# Reshaping a minibinder against a cupin protein

A tryptophan, set in a loop between a proline and two histidines, marks this site on a quercetin dioxygenase-like cupin family protein from Alphaproteobacteria. The site extends across neighboring strands to the target's N-terminus. Nothing here has been tested at the bench: the structures and all changes in binding are computed.

Target sequence: MALAHAKPGEVIGLRDEQVGATRTAALVKTSSFEAVRLGVQAGREIPWHHVPKELTLFCISGDVVLRLETREIQLRAGDWVFLEGGARHALSAHVDSTLLLTIML

Starting binder, 70 residues: QNFYGFEAIHALQYQIYKADALGDEKMQKEVVKAYRKMLKEAEKSGDKDKVNFLKWLKEEYAEDFPEFRQ

Predicted structure:
Amino acid sequence: MALAHAKPGEVIGLRDEQVGATRTAALVKTSSFEAVRLGVQAGREIPWHHVPKELTLFCISGDVVLRLETREIQLRAGDWVFLEGGARHALSAHVDSTLLLTIML
Amino acid sequence: QNFYGFEAIHALQYQIYKADALGDEKMQKEVVKAYRKMLKEAEKSGDKDKVNFLKWLKEEYAEDFPEFRQ
Repeated sequence: MALAHAKPGEVIGLRDEQVGATRTAALVKTSSFEAVRLGVQAGREIPWHHVPKELTLFCISGDVVLRLETREIQLRAGDWVFLEGGARHALSAHVDSTLLLTIML
Repeated sequence: QNFYGFEAIHALQYQIYKADALGDEKMQKEVVKAYRKMLKEAEKSGDKDKVNFLKWLKEEYAEDFPEFRQ
């Protein structure tokens, strides 16, 4: 089955029961933004990096720590945060976690 | 310049997710080639964050892309 990017107006379900726990899936890339359903397994870490423009993270399920140079931010299911362009960050998961990542272009 | 480098890495990450989901062998080979070029450039520039992120990216997708196992 071919993976289809989301079309304008198309409803995409992101709950674990609809996609599968910790599975990463590309959702859409437009001229303005990229969106990814990001899966991070318990005990795993996405290492330090940054992107040039704003990004947002919404924790769909699980429990993650978002590390910034100056502090750590806890994200649990339902929590949302955004970062300015250029902000170095790393992300680690205490349990299998799923997030919606949106990156401005 | 490092700022732009990470934007390119995120673009590559998106293409990896897409190539994996589609199972497109030609796209997978193109992604691996782009990855190797990015890693070589990051190592030459001494950008440790970029090198570490690229190595993590390879490890994350090693089972899906045979050429990443090399």

The binder's first helix runs from the target's His49 and His50, across the strands, to His5 and Leu3. Its third helix lies along target residues Glu45 to His49. Every substitution is made in the binder, and each round is compared with the working design, the best so far.

## Round 1: Lys18Phe, Leu22Ile, Asp49Gly

In the first helix, Lys18 rests on target His5 and Leu22 on target Leu3. Asp49, in the third, touches target Trp48 and forms a salt bridge with Arg88. Predicted affinity is far lower, and the substitutions are dropped. No reliable pose emerges. Glycine removes a charge pair and may loosen the helix, but any of the three changes could be responsible.

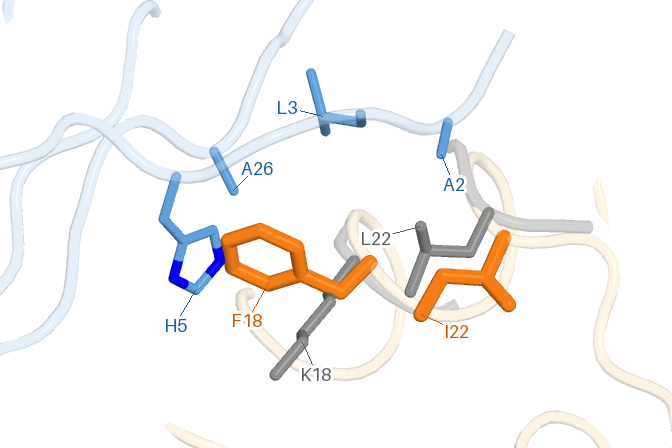
Lys18Phe and Leu22Ile overlaid on the earlier pose near target Leu3 and His5, with old side chains gray, new ones orange and target residues blue. Dashes in these pictures mark polar contacts in a single prediction; some don't hold up in repeat predictions, and the text doesn't count them.

## Round 2: Tyr14Phe, Phe53Glu

Tyr14, in the first helix, lies against target His5, Ala26, Val28, Lys29 and Glu34, hydrogen bonding to His5 and the Lys29 backbone. Phe53, in the third, covers target Ile46, Pro47 and His49. The pair gives much lower predicted affinity and is discarded. The binder cannot be placed with confidence. Losing a hydroxyl and putting a charge on a largely nonpolar patch are both plausible costs.

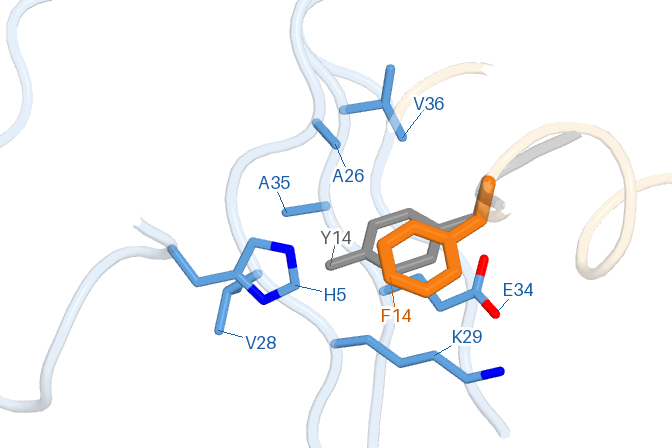
Tyr14Phe overlaid on the earlier pose, among target His5, Val28, Lys29 and Glu34.

## Round 3: Phe6Trp, Lys18Glu, Trp56Asn

Phe6, early in the first helix, sits on target His49 and His50, while Lys18 meets His5. Trp56, in the third helix, covers target Ile46 and Pro47 and hydrogen bonds to the Glu45 backbone. Predicted affinity is again far lower, so the starting design stays. With no dependable pose, the loss cannot be traced, although asparagine offers little of tryptophan's nonpolar surface.

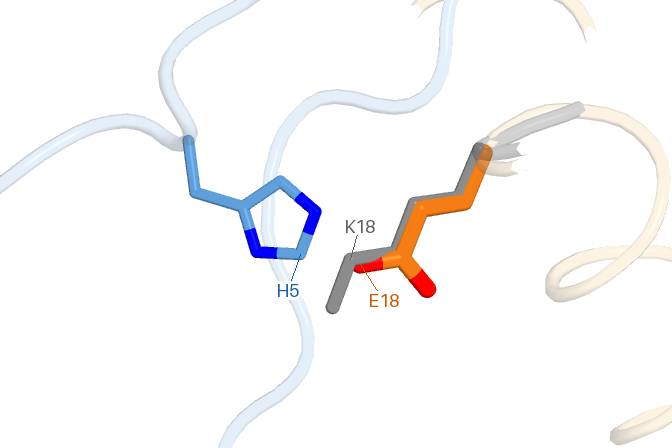
Lys18Glu overlaid on the earlier pose beside target His5.

## Round 4: Phe6Leu

Leucine replaces the ring that lies on target His49 and His50. Predicted affinity is about the same, and Phe6 stays. Leu6 makes no lasting contact, but the pose shifts and binder Tyr61 reaches target Thr24, which may offset the loss.

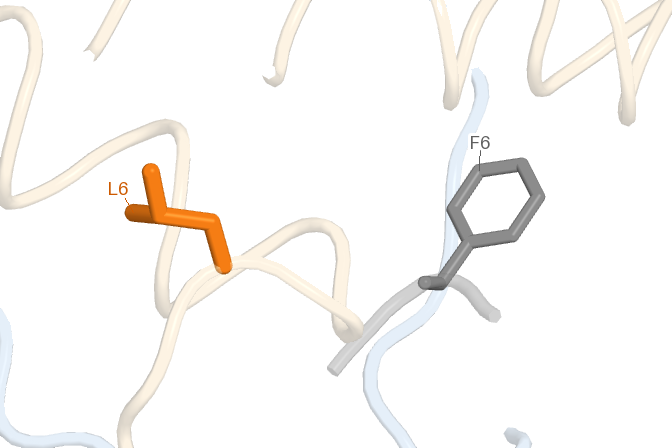
Phe6Leu, with the old binder overlaid on the new pose and no target residue near enough to draw.

## Round 5: Trp56Glu

This substitution changes only the indole over target Ile46 and Pro47. The result is a far lower predicted affinity, with no trustworthy pose, and Trp56 is retained. Glutamate can neither cover that nonpolar surface nor donate a hydrogen bond to the Glu45 backbone. Losing the indole may also explain round 3.

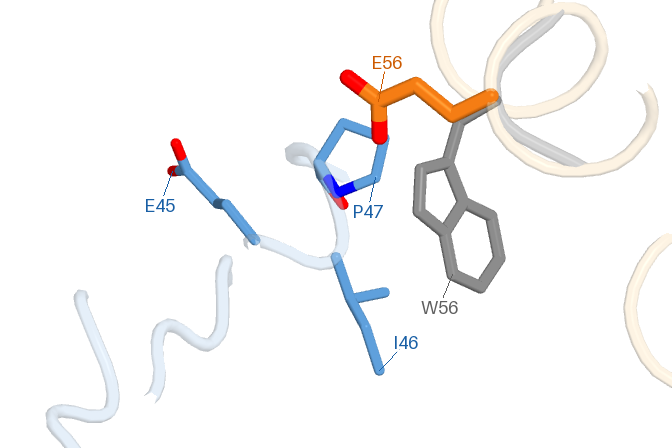
Trp56Glu overlaid on the earlier pose by target Glu45, Ile46 and Pro47.

## Round 6: Phe6Trp, Tyr14Lys, Ala21Phe

All three lie in the first helix: Phe6 on target His49 and His50, Tyr14 between His5 and the strands, and Ala21 just grazing Leu3. Predicted affinity hardly moves, and the set is not kept.

In a shifted pose, Trp6 holds both histidines, Lys14 trades tyrosine's network for a salt bridge with target Glu34, and Phe21 covers target Met1 to Leu3. Binder His10 gains a hydrogen bond to the His50 backbone, while contacts with target Val36, Pro52 and Ile103 are lost. Gains and losses may cancel.

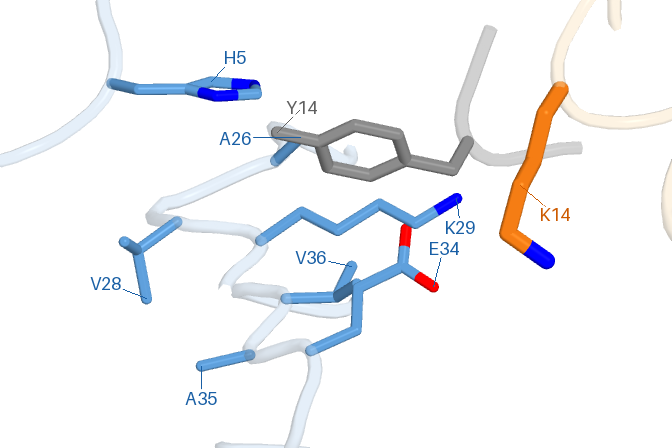
Tyr14Lys among target His5, Val28, Lys29 and Glu34.

## Round 7: Phe6Trp

The ring on target His49 and His50 is enlarged, this time alone. Predicted affinity is higher, and this variant becomes the working design. Trp6 touches the same histidines, while binder His10 gives up target Ile103 and hydrogen bonds to the His50 backbone. The broader ring probably covers the loop better and may help seat His10.

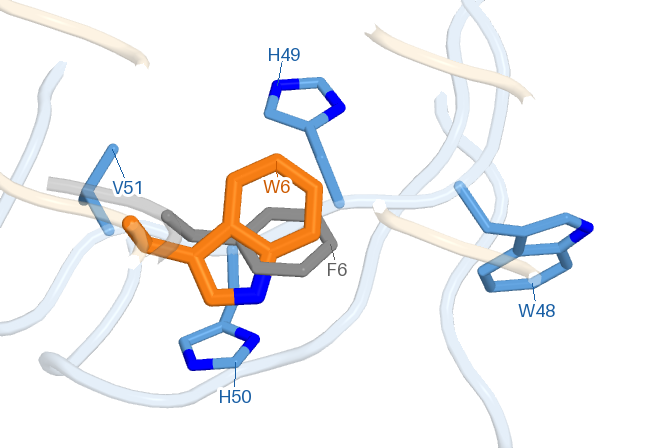
Phe6Trp beside the target loop from Trp48 to Val51.

## Round 8: Glu7Val, Tyr17His, Glu60Arg

In the first helix of the working design, Glu7 touches target Pro52, and Tyr17 lies on Thr24 and Val36. Glu60, in the third, forms a salt bridge with target Arg44. Together the substitutions give far lower predicted affinity and are set aside. No credible pose remains. Charge repulsion at Arg44 and a smaller, more polar ring on the strands could both contribute.

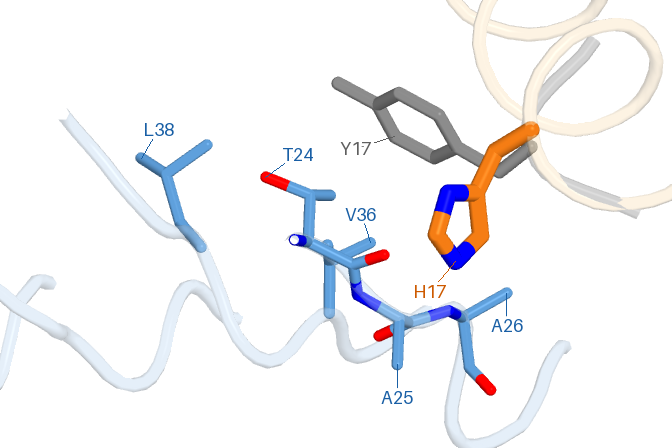
Tyr17His overlaid on the earlier pose near target Thr24, Ala26 and Val36.

## Round 9: Tyr14Thr

Tyr14 spans target His5, Ala26 and Glu34, and now hydrogen bonds to the backbone of both Val28 and Lys29. With threonine, predicted affinity is lower, so tyrosine stays. Thr14 makes only a hydrogen bond to target Glu34. It has a hydroxyl but apparently lacks the reach to fill this space.

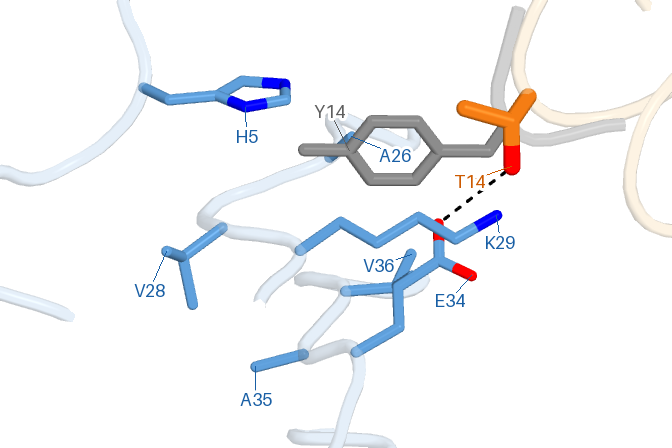
Tyr14Thr with target His5, Val28, Lys29 and Glu34.

## Round 10: Tyr14Thr, Tyr61Phe

The same replacement of the tyrosine by target Val28 and Lys29 is paired with a change at Tyr61, which reaches from the third helix to touch and hydrogen bond with target Thr24. Predicted affinity is lower, and neither is adopted. Thr14 holds only Glu34, and Phe61 leaves the target, although binder Tyr17 gains Ala26. Since Tyr14Thr is costly alone, the value of the Tyr61 hydroxyl remains uncertain.

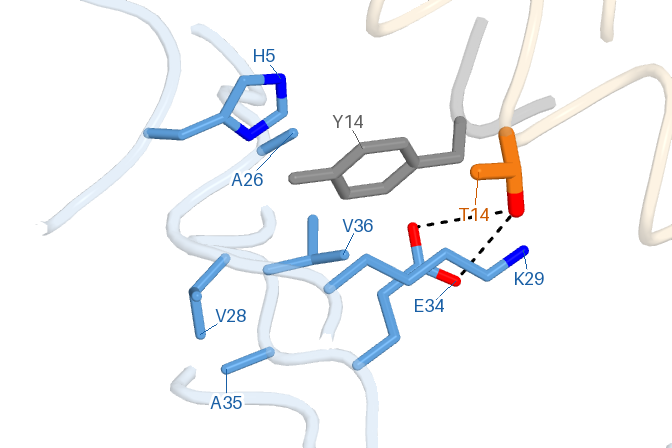
Tyr14Thr near target Ala26, Lys29 and Glu34.

## Round 11: Lys18Leu, Ala21Gln, Glu25Lys

Lys18 rests on target His5, whereas Ala21 and the second helix's Glu25 have no persistent contact. Predicted affinity is essentially unchanged, as is the working design. Leu18 keeps His5, and Lys25 stays clear of the target. Gln21 lies on target Ala25 and Ala26 and hydrogen bonds to the Leu3 and Ala26 backbone, yet these added contacts bring no net gain here.

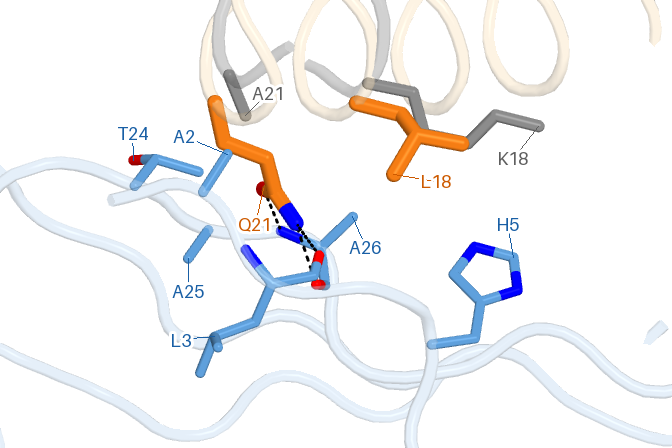
Ala21Gln and Lys18Leu near target Leu3, His5, Ala25 and Ala26.

## Round 12: Glu60Arg

The charge that pairs with target Arg44 is reversed. Predicted affinity comes out lower, and Glu60 stays. Arg60 finds a hydrogen bond to the target's Gly39 backbone, evidently a poor exchange for the salt bridge. The loss is smaller than in round 8, suggesting that the other substitutions there also mattered.

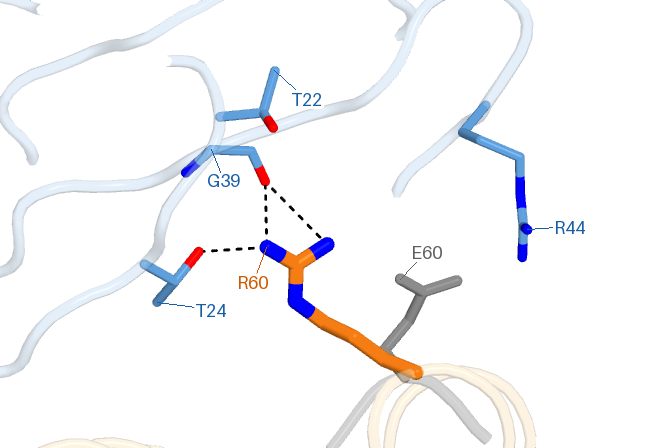
Glu60Arg with target Thr24, Gly39 and Arg44.

## Round 13: Lys18Asp

A short acid replaces the lysine lying against target His5. There is no clear change in predicted affinity, and Lys18 remains. Asp18 hydrogen bonds to His5, so a positive charge seems unnecessary here.

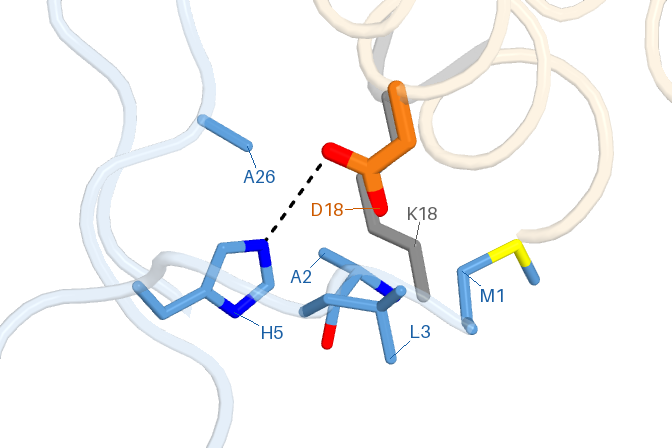
Lys18Asp near target Leu3, His5 and Ala26.

## Round 14: Tyr14Gly, Glu60Phe

These substitutions remove the ring between target His5 and the strands, along with the acid paired with Arg44. The variant has lower predicted affinity and is dropped. Gly14 loses contact, and Phe60 only brushes target Thr24 and Gly39. Binder Tyr17 also leaves Val36, and Phe53 leaves Ile46. Both changes probably contribute, given rounds 9 and 12.

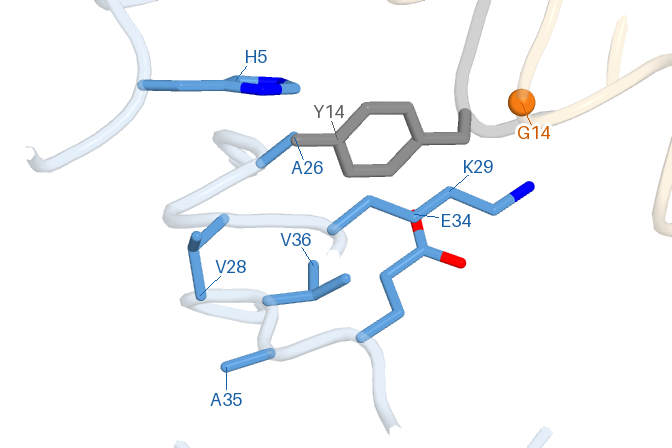
Tyr14Gly among target His5, Val28, Lys29 and Glu34.

## Round 15: Lys18His

Histidine takes the place of the lysine on target His5. Predicted affinity is lower, so it is not kept. His18 still touches His5, while the distant binder Phe53 loses target Ile46. The local contacts do not explain why histidine fares worse than aspartate.

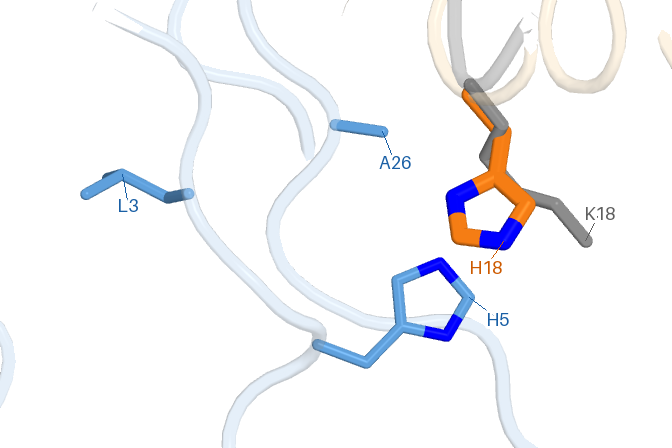
Lys18His beside target Leu3, His5 and Ala26.

## Round 16: Tyr14Leu, Lys18Ile

Both old residues touch target His5, and Tyr14 also bonds to the Val28 and Lys29 backbone. Lower predicted affinity leaves the working design in place. Leu14 merely skims target Ala26 and Glu34, Ile18 grazes Leu3, and binder Phe53 loses Ile46. Nonpolar bulk alone seems unable to replace tyrosine, though Ile18 may share the cost.

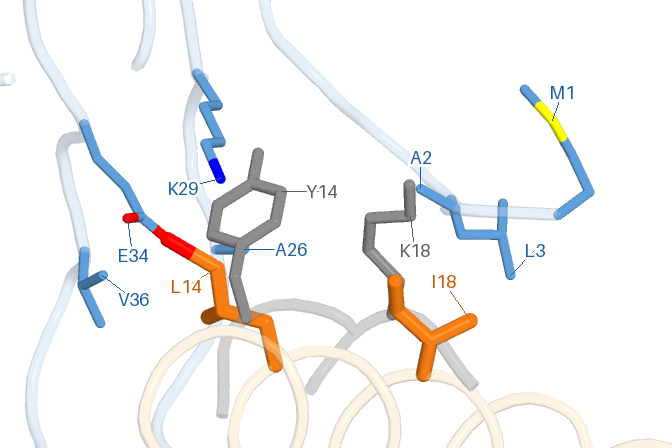
Tyr14Leu and Lys18Ile near target Leu3, Ala26, Lys29 and Glu34.

## Round 17: Glu7Lys, Tyr17Ile, Ala21Gln

Glu7 touches target Pro52, Tyr17 covers Thr24 and Val36, and Ala21 makes no regular contact. This combination has higher predicted affinity and becomes the working design.

Ile17 lies along target Thr24, Ala25 and Ala26. Gln21 meets Ala2 and Ala25 and hydrogen bonds to the Ala26 backbone. Lys7 scarcely reaches Pro52, and binder Tyr14 loses its packing against His5. A compact side chain and a neighboring amide may suit this alanine-rich strand, but no single substitution can be credited, and Gln21 brought no net gain in round 11.

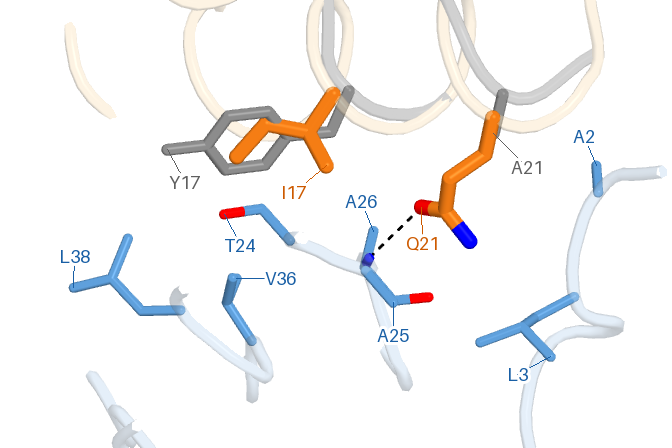
Tyr17Ile and Ala21Gln along target Thr24, Ala25 and Ala26.

## Round 18: Lys18Met, Gln21Lys

Lys18 sits on target His5, while Gln21 touches Ala2 and Ala25 and bonds to the Ala26 backbone. Predicted affinity is lower, and both original residues stay. Met18 touches His5 and Ala26, but Lys21 makes only glancing contact with Ala25 and Ala26. The lost backbone hydrogen bond is a likely cause, although it is not tested alone.

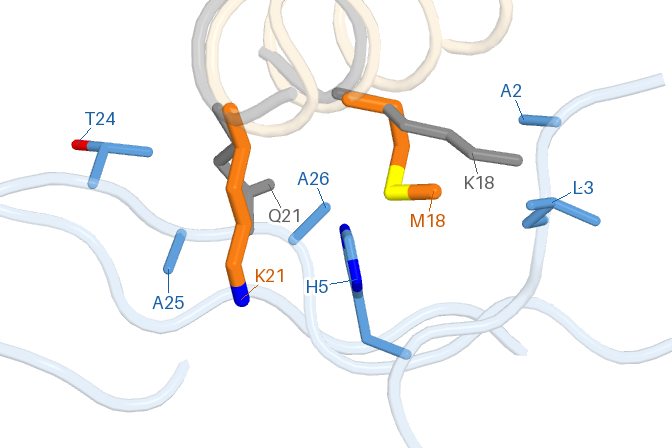
Gln21Lys and Lys18Met near target His5, Ala25 and Ala26.

## Round 19: Phe3Met, Gln13Ala

Neither Phe3, in the binder's opening loop, nor Gln13, in its first helix, makes sustained contact with the target. Predicted affinity is higher, and both substitutions are carried forward. The new residues also stay off the target, and binder His10 loses a contact with His49, so the contacts do not explain the gain. Alanine's preference for helices is one possibility.

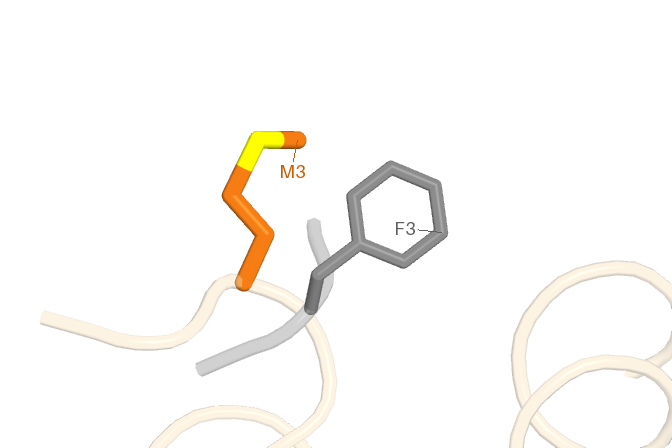
Phe3Met, with no target residue close enough to draw.

## The final design

The round 19 variant is the best overall. It carries Phe3Met, Phe6Trp, Glu7Lys, Gln13Ala, Tyr17Ile and Ala21Gln. Its interface is modelled with confidence, and its predicted affinity is far higher than that of the starting design.

Final sequence: QNMYGWKAIHALAYQIIKADQLGDEKMQKEVVKAYRKMLKEAEKSGDKDKVNFLKWLKEEYAEDFPEFRQ

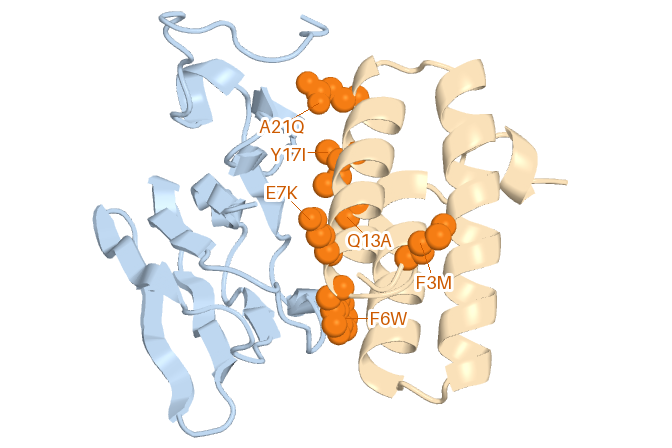
The whole final complex, with the target pale blue, the binder pale orange and side chains that differ from the start shown as orange spheres.

## What this target wants

On the binder's first helix, the predictions favor tryptophan at position 6 over target His49 and His50, with His10 bonding to the His50 backbone. Position 14 is best served by tyrosine, which reaches target His5 and the Val28 and Lys29 backbone. Compact, nonpolar Ile17 and the amide of Gln21 suit the target's Thr24 to Ala26 strand, though the evidence comes from combined substitutions. Position 18 accepts lysine or aspartate beside target His5.

On the third helix, the predictions favor tryptophan at 56 over target Ile46 and Pro47, and an acid at 60 facing Arg44. Binder Phe53 on Ile46 and His49, Asp49 paired with Arg88, and Tyr61 bonded to Thr24 complete the interface, but none was changed alone.

The predictions argue against small or aliphatic residues at 14, histidine at 18, an acid in place of the ring at 56, and a positive charge opposite target Arg44.